# Substitutions in a minibinder against a Roadblock/LAMTOR2 domain-containing protein

The target is a Roadblock/LAMTOR2 domain-containing protein from Thiotrichales.

Target sequence: MALLSTTQIKQVELRLGKLLDDCNAIDASVVATLDGHLVAMRQKANQYSLERLATMGSTLMSLGDTITAELRMGNCENVISENKGGIIAFMHVNKDLVLVSLTTHKNALGMLLSYSRRYAEELAQIVTA

Starting binder sequence: SVVVDIPKRGDPEAGLRALYRVLAPFSERAARRARDAARRVLRQLPDDSVLRFTFDPGADGSEPRLYIRVFQQ

Computed backbone of the complex, before any changes:
Amino acid sequence: MALLSTTQIKQVELRLGKLLDDCNAIDASVVATLDGHLVAMRQKANQYSLERLATMGSTLMSLGDTITAELRMGNCENVISENKGGIIAFMHVNKDLVLVSLTTHKNALGMLLSYSRRYAEELAQIVTA
Amino acid sequence: SVVVDIPKRGDPEAGLRALYRVLAPFSERAARRARDAARRVLRQLPDDSVLRFTFDPGADGSEPRLYIRVFQQ
């Protein structure tokens, strides 16, 4: 489990808020450990199980990392869940943390991926102490 | 590229066996771990979900890539 200070967690939460402000299409975002612990979250309306998103994201990313490591395929680049309710993107923040972002706009895949990748990089700077 | 679809409905074990068969020639340990982890993921997904693995060998000399997708049918 990644060890983040209270200050780091607050900075991560503020950055997730900025992500949602900067990308209107993103409805919720979560940072979680690869073993499924919720670190930080933001959502526009309180209508999603963010703990379930964290668990799903950590499990899928860990699965991808296991396969790519054993097969020497490099890193799993991203994981995308597309469904009737929207699109969920999962990005590595670092080796221990995953950024999970959700949009209900089916045409927003490109923006979701672009903003998620940029903010995952910014979050990585915050969590590197 | 090789695509393995694992629908949660019907016979998900058939899809999990297919995942194992794709990976086993490269690493039996990887095949077992991937199958077991995919089973755990399927339990967490809505019943109408499909878990898709795409193994892209990197056709122009680029490194191979793995994409994992979840979608509903």

Every structure and outcome below reflects a computed prediction of the interface rather than a laboratory measurement.

1. F53L/R65K is predicted to be beneficial. On binder strand 3, K65 adds a salt bridge to the packing that arginine made with target E77. On strand 2, the smaller L53 only grazes target L63 and I67, while binder A38, V41 and Q44 gain contacts with the target helix. Either substitution could be responsible, and both enter the parent sequence against which the next mutant is compared.

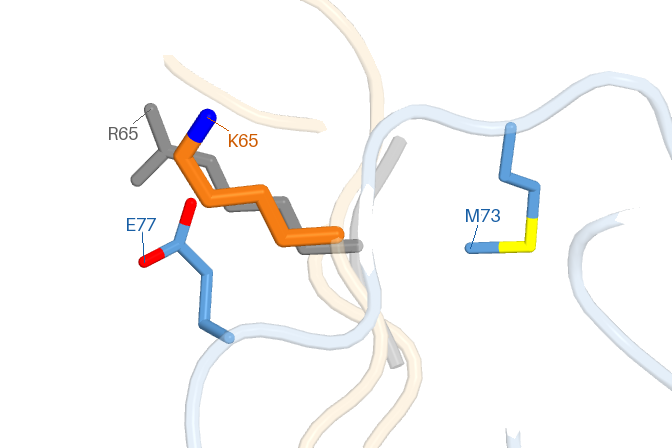
R65K beside target M73 and E77, with the old side chain in gray, the new one in orange and target residues in blue. The close-ups each come from a single predicted structure, whose polar contacts are dashed; only those that persist from model to model count as bonds in the text.

2. L23V/A34L/V41L/Q72N is predicted to be strongly deleterious, so the parent sequence stands. In the parent, A34 and V41 on binder helix 2 meet the target helix, Q72 pairs its backbone with target E82, and L23 makes little contact. The mutant cannot be placed reliably. Two larger side chains may crowd the helices, but no single substitution can be blamed.

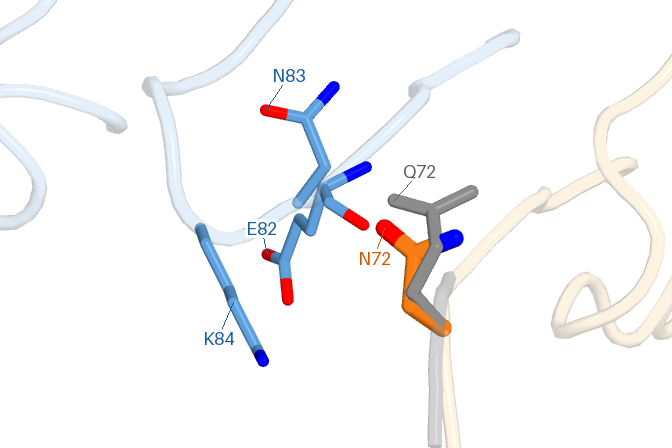
Q72N near target E82, N83 and K84, with the mutant laid onto the parent's pose.

3. A38L alone has a strongly deleterious predicted effect and is discarded. The alanine on helix 2 rests against target L63, whereas leucine yields no dependable model of the complex. There is probably room here for little more than a methyl group.

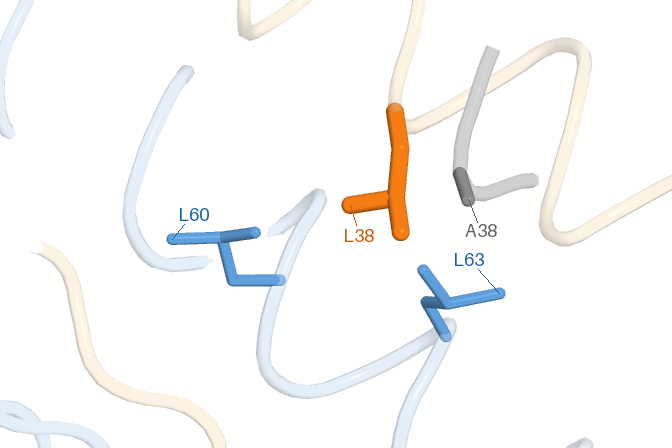
A38L beside target L60 and L63.

4. F71N is predicted to be deleterious and is not kept. The phenylalanine on strand 3 lies against target E82, which asparagine hardly reaches. Binder R69 gains contact with target I80, apparently too little to offset the loss of a nonpolar residue suited to a strand.

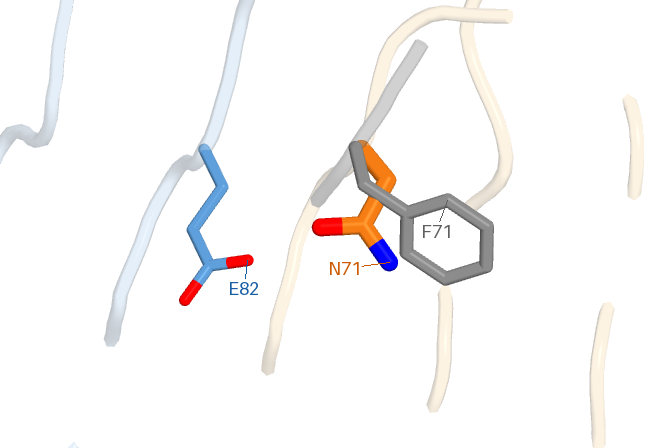
F71N beside target E82.

5. For Y67D, the predicted effect is beneficial. The tyrosine on strand 3 leans on target E77, while aspartate instead forms a hydrogen bond with target N78. This polar pairing seems to outweigh the loss of binder F71's packing against target E82. D67 joins the parent sequence.

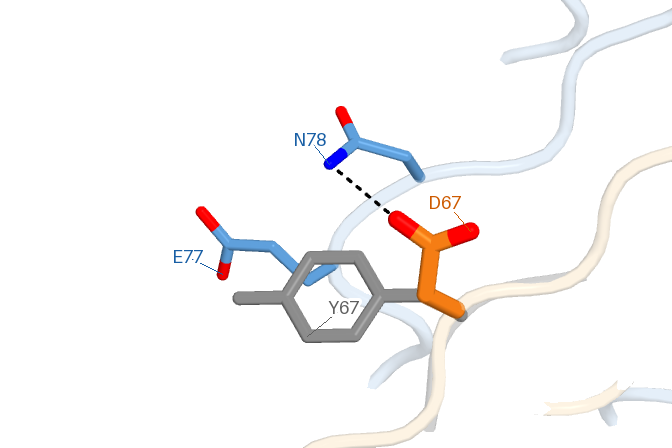
Y67D beside target E77 and N78.

6. I68Y/V70Y is predicted to be strongly deleterious and is rejected. The original residues pair strand 3 with the target's strand through backbone hydrogen bonds to N78, I80 and E82. Their side chains cover target L60, L63, V79 and S81. The mutant has no reliable placement, suggesting that this largely hydrophobic surface cannot accommodate one or both bulky, polar-tipped rings.

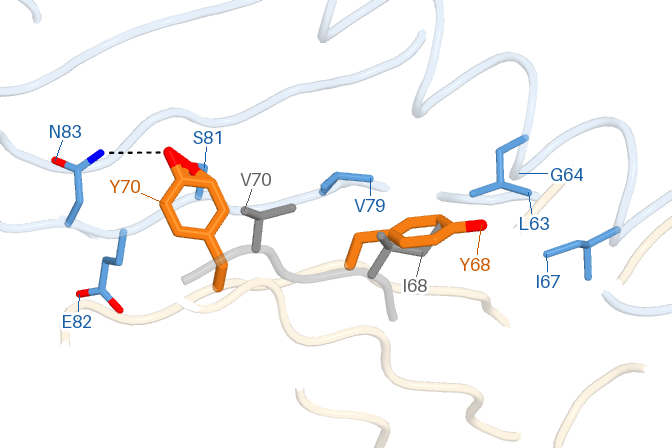
I68Y/V70Y among target L63, G64, I67, V79, S81, E82 and N83.

7. R29V/F71L is predicted to be neutral, leaving the parent sequence unchanged. Valine gives up a salt bridge from helix 2 to target E70. Meanwhile, L71 sits more closely against target E82, and binder Q72 gains a hydrogen bond to the backbone of target K84. The loss and gains may cancel, or each may matter little.

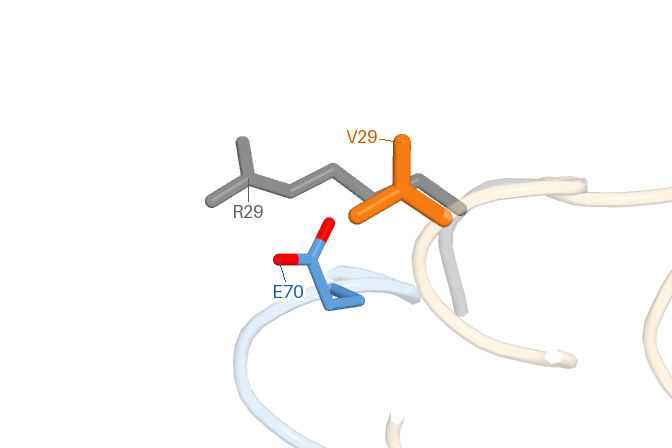
R29V beside target E70.

8. The pair V41A/V70I is predicted to be deleterious and is dropped. Alanine withdraws from target T59, L60 and L63, while I70 keeps valine's contacts. Binder Q44 also trades its hydrogen bond with target T59 for a backbone one to target R52. Lost packing at position 41 is a plausible cause, although the substitutions are not separated.

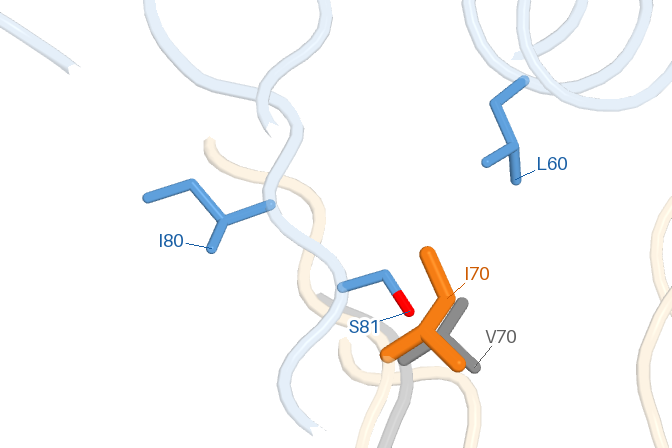
V70I beside target L60, I80 and S81.

9. Q72R has a deleterious predicted effect, so glutamine stays. At the end of strand 3, glutamine fits against target N83, whereas arginine only brushes target E82 and N83 and forms no salt bridge. Binder K65 also loses packing with target E77. A nearby opposite charge does not guarantee a useful pairing.

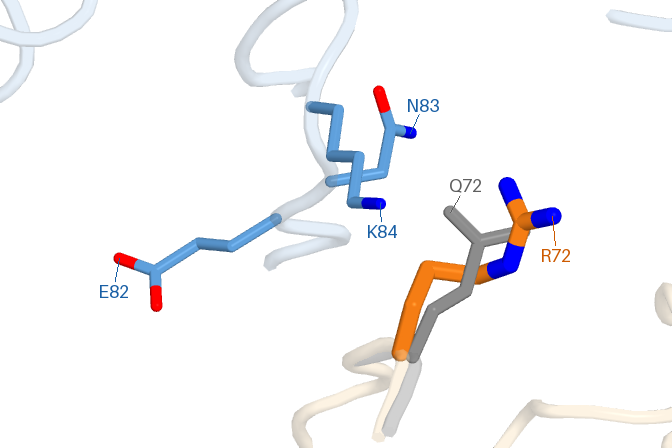
Q72R beside target E82, N83 and K84.

10. S27F/R29H/A34F/Q44L is predicted to be strongly deleterious and is set aside. It removes the side chains that form a salt bridge with target E70 (R29) and a hydrogen bond with target T59 (Q44). It also puts large rings at loop position 27 and at position 34, where alanine meets target I67. Crowding is plausible, but without a trustworthy model of the complex the cause remains open.

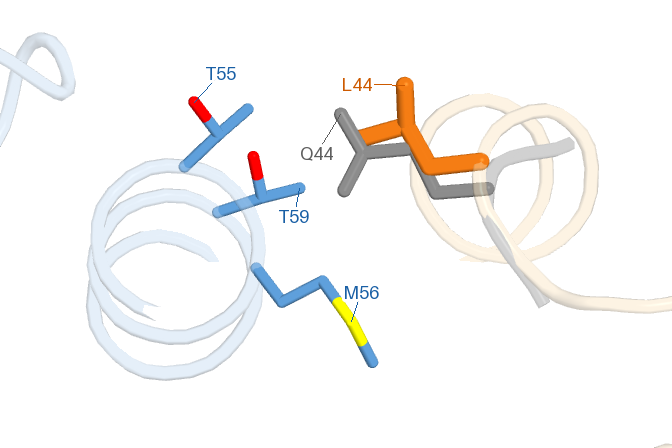
Q44L beside target T55, M56 and T59.

11. For E63L, the prediction is neutral, and the parent sequence is retained. This binder loop residue exchanges a hydrogen bond to the backbone of target G74 for hydrophobic contact with target M73, apparently an even trade.

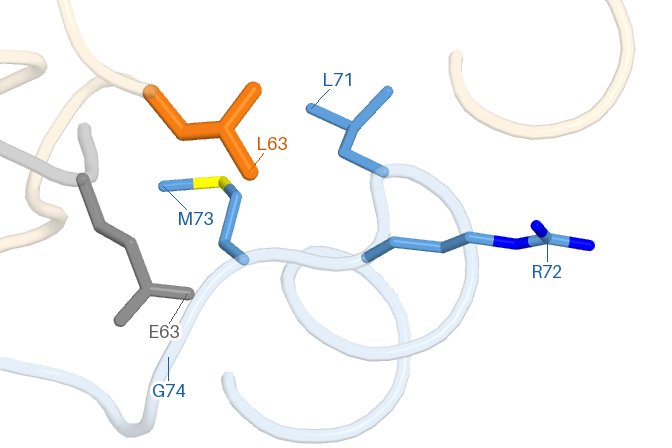
E63L near target L71, R72, M73 and G74.

12. V41I is predicted to be strongly deleterious, so valine remains. Isoleucine still touches target T59, L60 and L63, but binder A38 loses its packing with target L63, as does Q44 with target T59. One extra carbon may be enough to prop the helices apart.

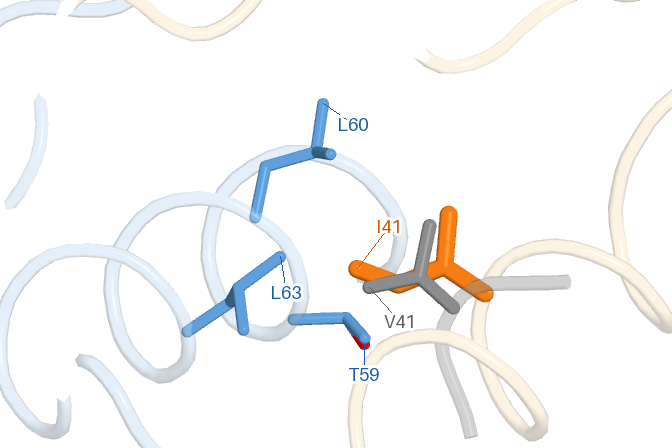
V41I beside target T59, L60 and L63.

13. R33V/A38R/Q44I/L66F has a strongly deleterious predicted effect and is discarded. In the parent, R33 forms a salt bridge with target E70, Q44 bonds to target T59, and L66 nestles among target I67, T68 and C76. No convincing complex emerges for the mutant. Given the A38L result, arginine facing target L63 is a reasonable suspect, though any of the four may contribute.

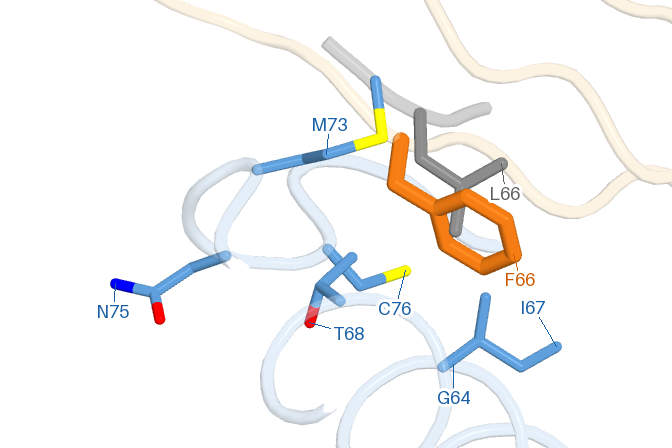
L66F among target G64, I67, T68, M73, N75 and C76.

14. Q44V is predicted to be beneficial and enters the parent sequence. On helix 2, valine gives up glutamine's hydrogen bond to target T59 but lies against both T55 and T59. A compact nonpolar side chain may suit the methyl groups of these threonines, enough to offset binder K65's lost packing with target E77.

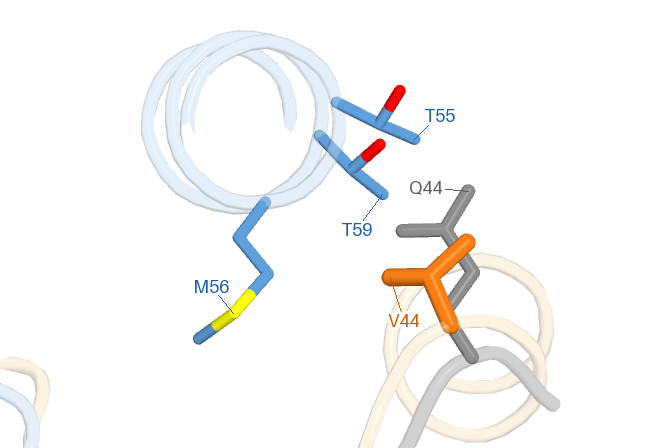
Q44V beside target T55, M56 and T59.

15. Together, A37Q/E63L/P64E/R69Y are predicted to be beneficial. On helix 2, Q37 keeps alanine's contact with target L63, reaches target S62 and hydrogen-bonds to the backbone of target T59. Binder L63 now covers target L71 and M73, and Y69 covers target I80, where their predecessors made only glancing contacts. E64 remains peripheral, while binder L23 and D67 gain contacts with target I67 and N78, respectively. Credit cannot be divided, and all four substitutions are carried forward.

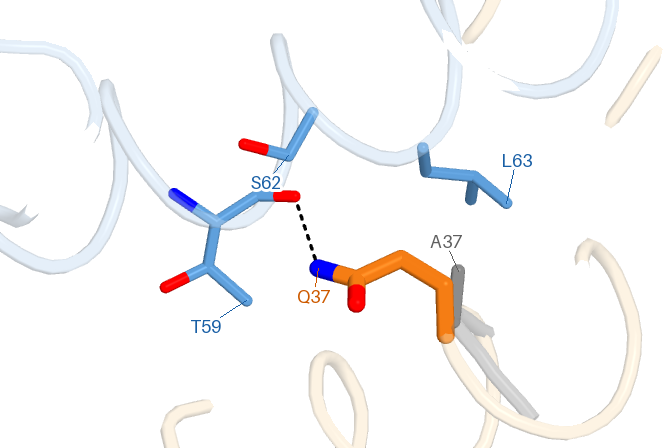
A37Q beside target T59, S62 and L63.

16. L66I is predicted to be deleterious and is not adopted. This strand 3 residue keeps its backbone bond to target E77 and its contacts with target I67 and C76, but exchanges target T68 for M73. Branching closer to the backbone probably fits this site less well.

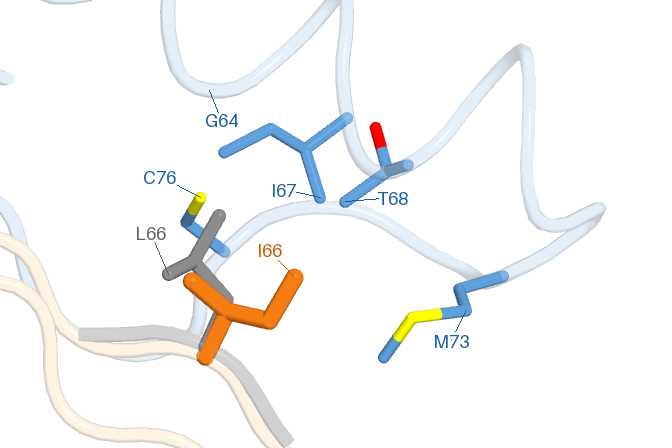
L66I among target G64, I67, T68, M73 and C76.

17. The predicted effect of Q37Y is deleterious, so glutamine is kept. Tyrosine still meets target S62 and L63 but lacks the hydrogen bond to target T59. Binder L23 loses contact with target I67, as do L51 and L53 with target L63, suggesting that the ring shifts the wider interface.

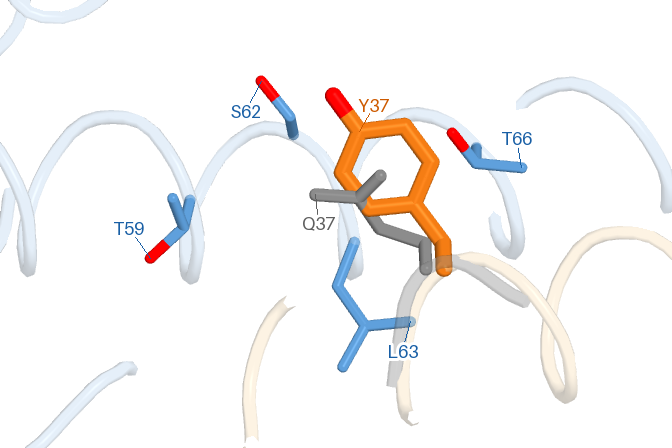
Q37Y beside target T59, S62, L63 and T66.

18. A34L/F55V is predicted to be strongly deleterious and is rejected. A34 on helix 2 and F55 on strand 2 both bear on target I67, and the mutant cannot be positioned with confidence. Every mutant that enlarges A34 fares badly, which hints at limited space, but each carries other substitutions. Losing the F55 ring may also matter.

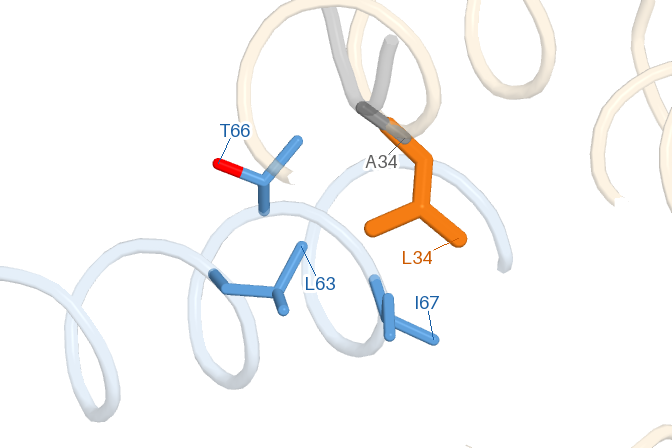
A34L beside target L63, T66 and I67.

The best design is mutant 15, which carries A37Q/Q44V/F53L/E63L/P64E/R65K/Y67D/R69Y relative to the start. These substitutions are predicted to be strongly beneficial overall, and the interface is modelled with confidence.

Final binder sequence: SVVVDIPKRGDPEAGLRALYRVLAPFSERAARRARDQARRVLRVLPDDSVLRLTFDPGADGSLEKLDIYVFQQ

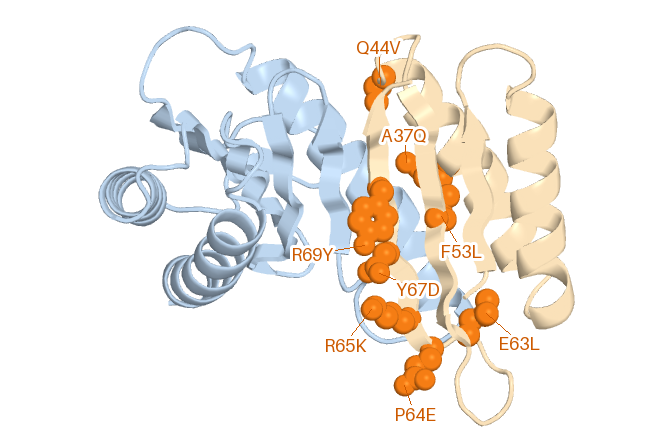
The final complex, with the target in pale blue, the binder in pale orange and side chains that differ from the start as orange spheres.

The predictions favor a binder that pairs a strand with target residues 77–82 and fits a helix closely against target T59, L60, L63 and I67. On the binder strand, aliphatic L66, I68 and V70 supply both backbone hydrogen bonds and hydrophobic packing. Around them, the favored choices are aspartate at 67 for target N78, a nonpolar residue at 71 and glutamine at 72. Binder L53, L63, K65 and Y69 add contacts, but are supported only as parts of combinations.

On the binder helix, the predictions favor alanine at 38 and probably 34, valine at 41 and 44, and a hydrogen-bonding glutamine at 37. R29 and R33 pair with target E70, although R29 may be dispensable. The main thing to avoid is extra bulk at 38 and 41, and probably at 34, 68 and 70. Tyrosine at 37, isoleucine at 66, asparagine at 71 and arginine at 72 are also disfavored.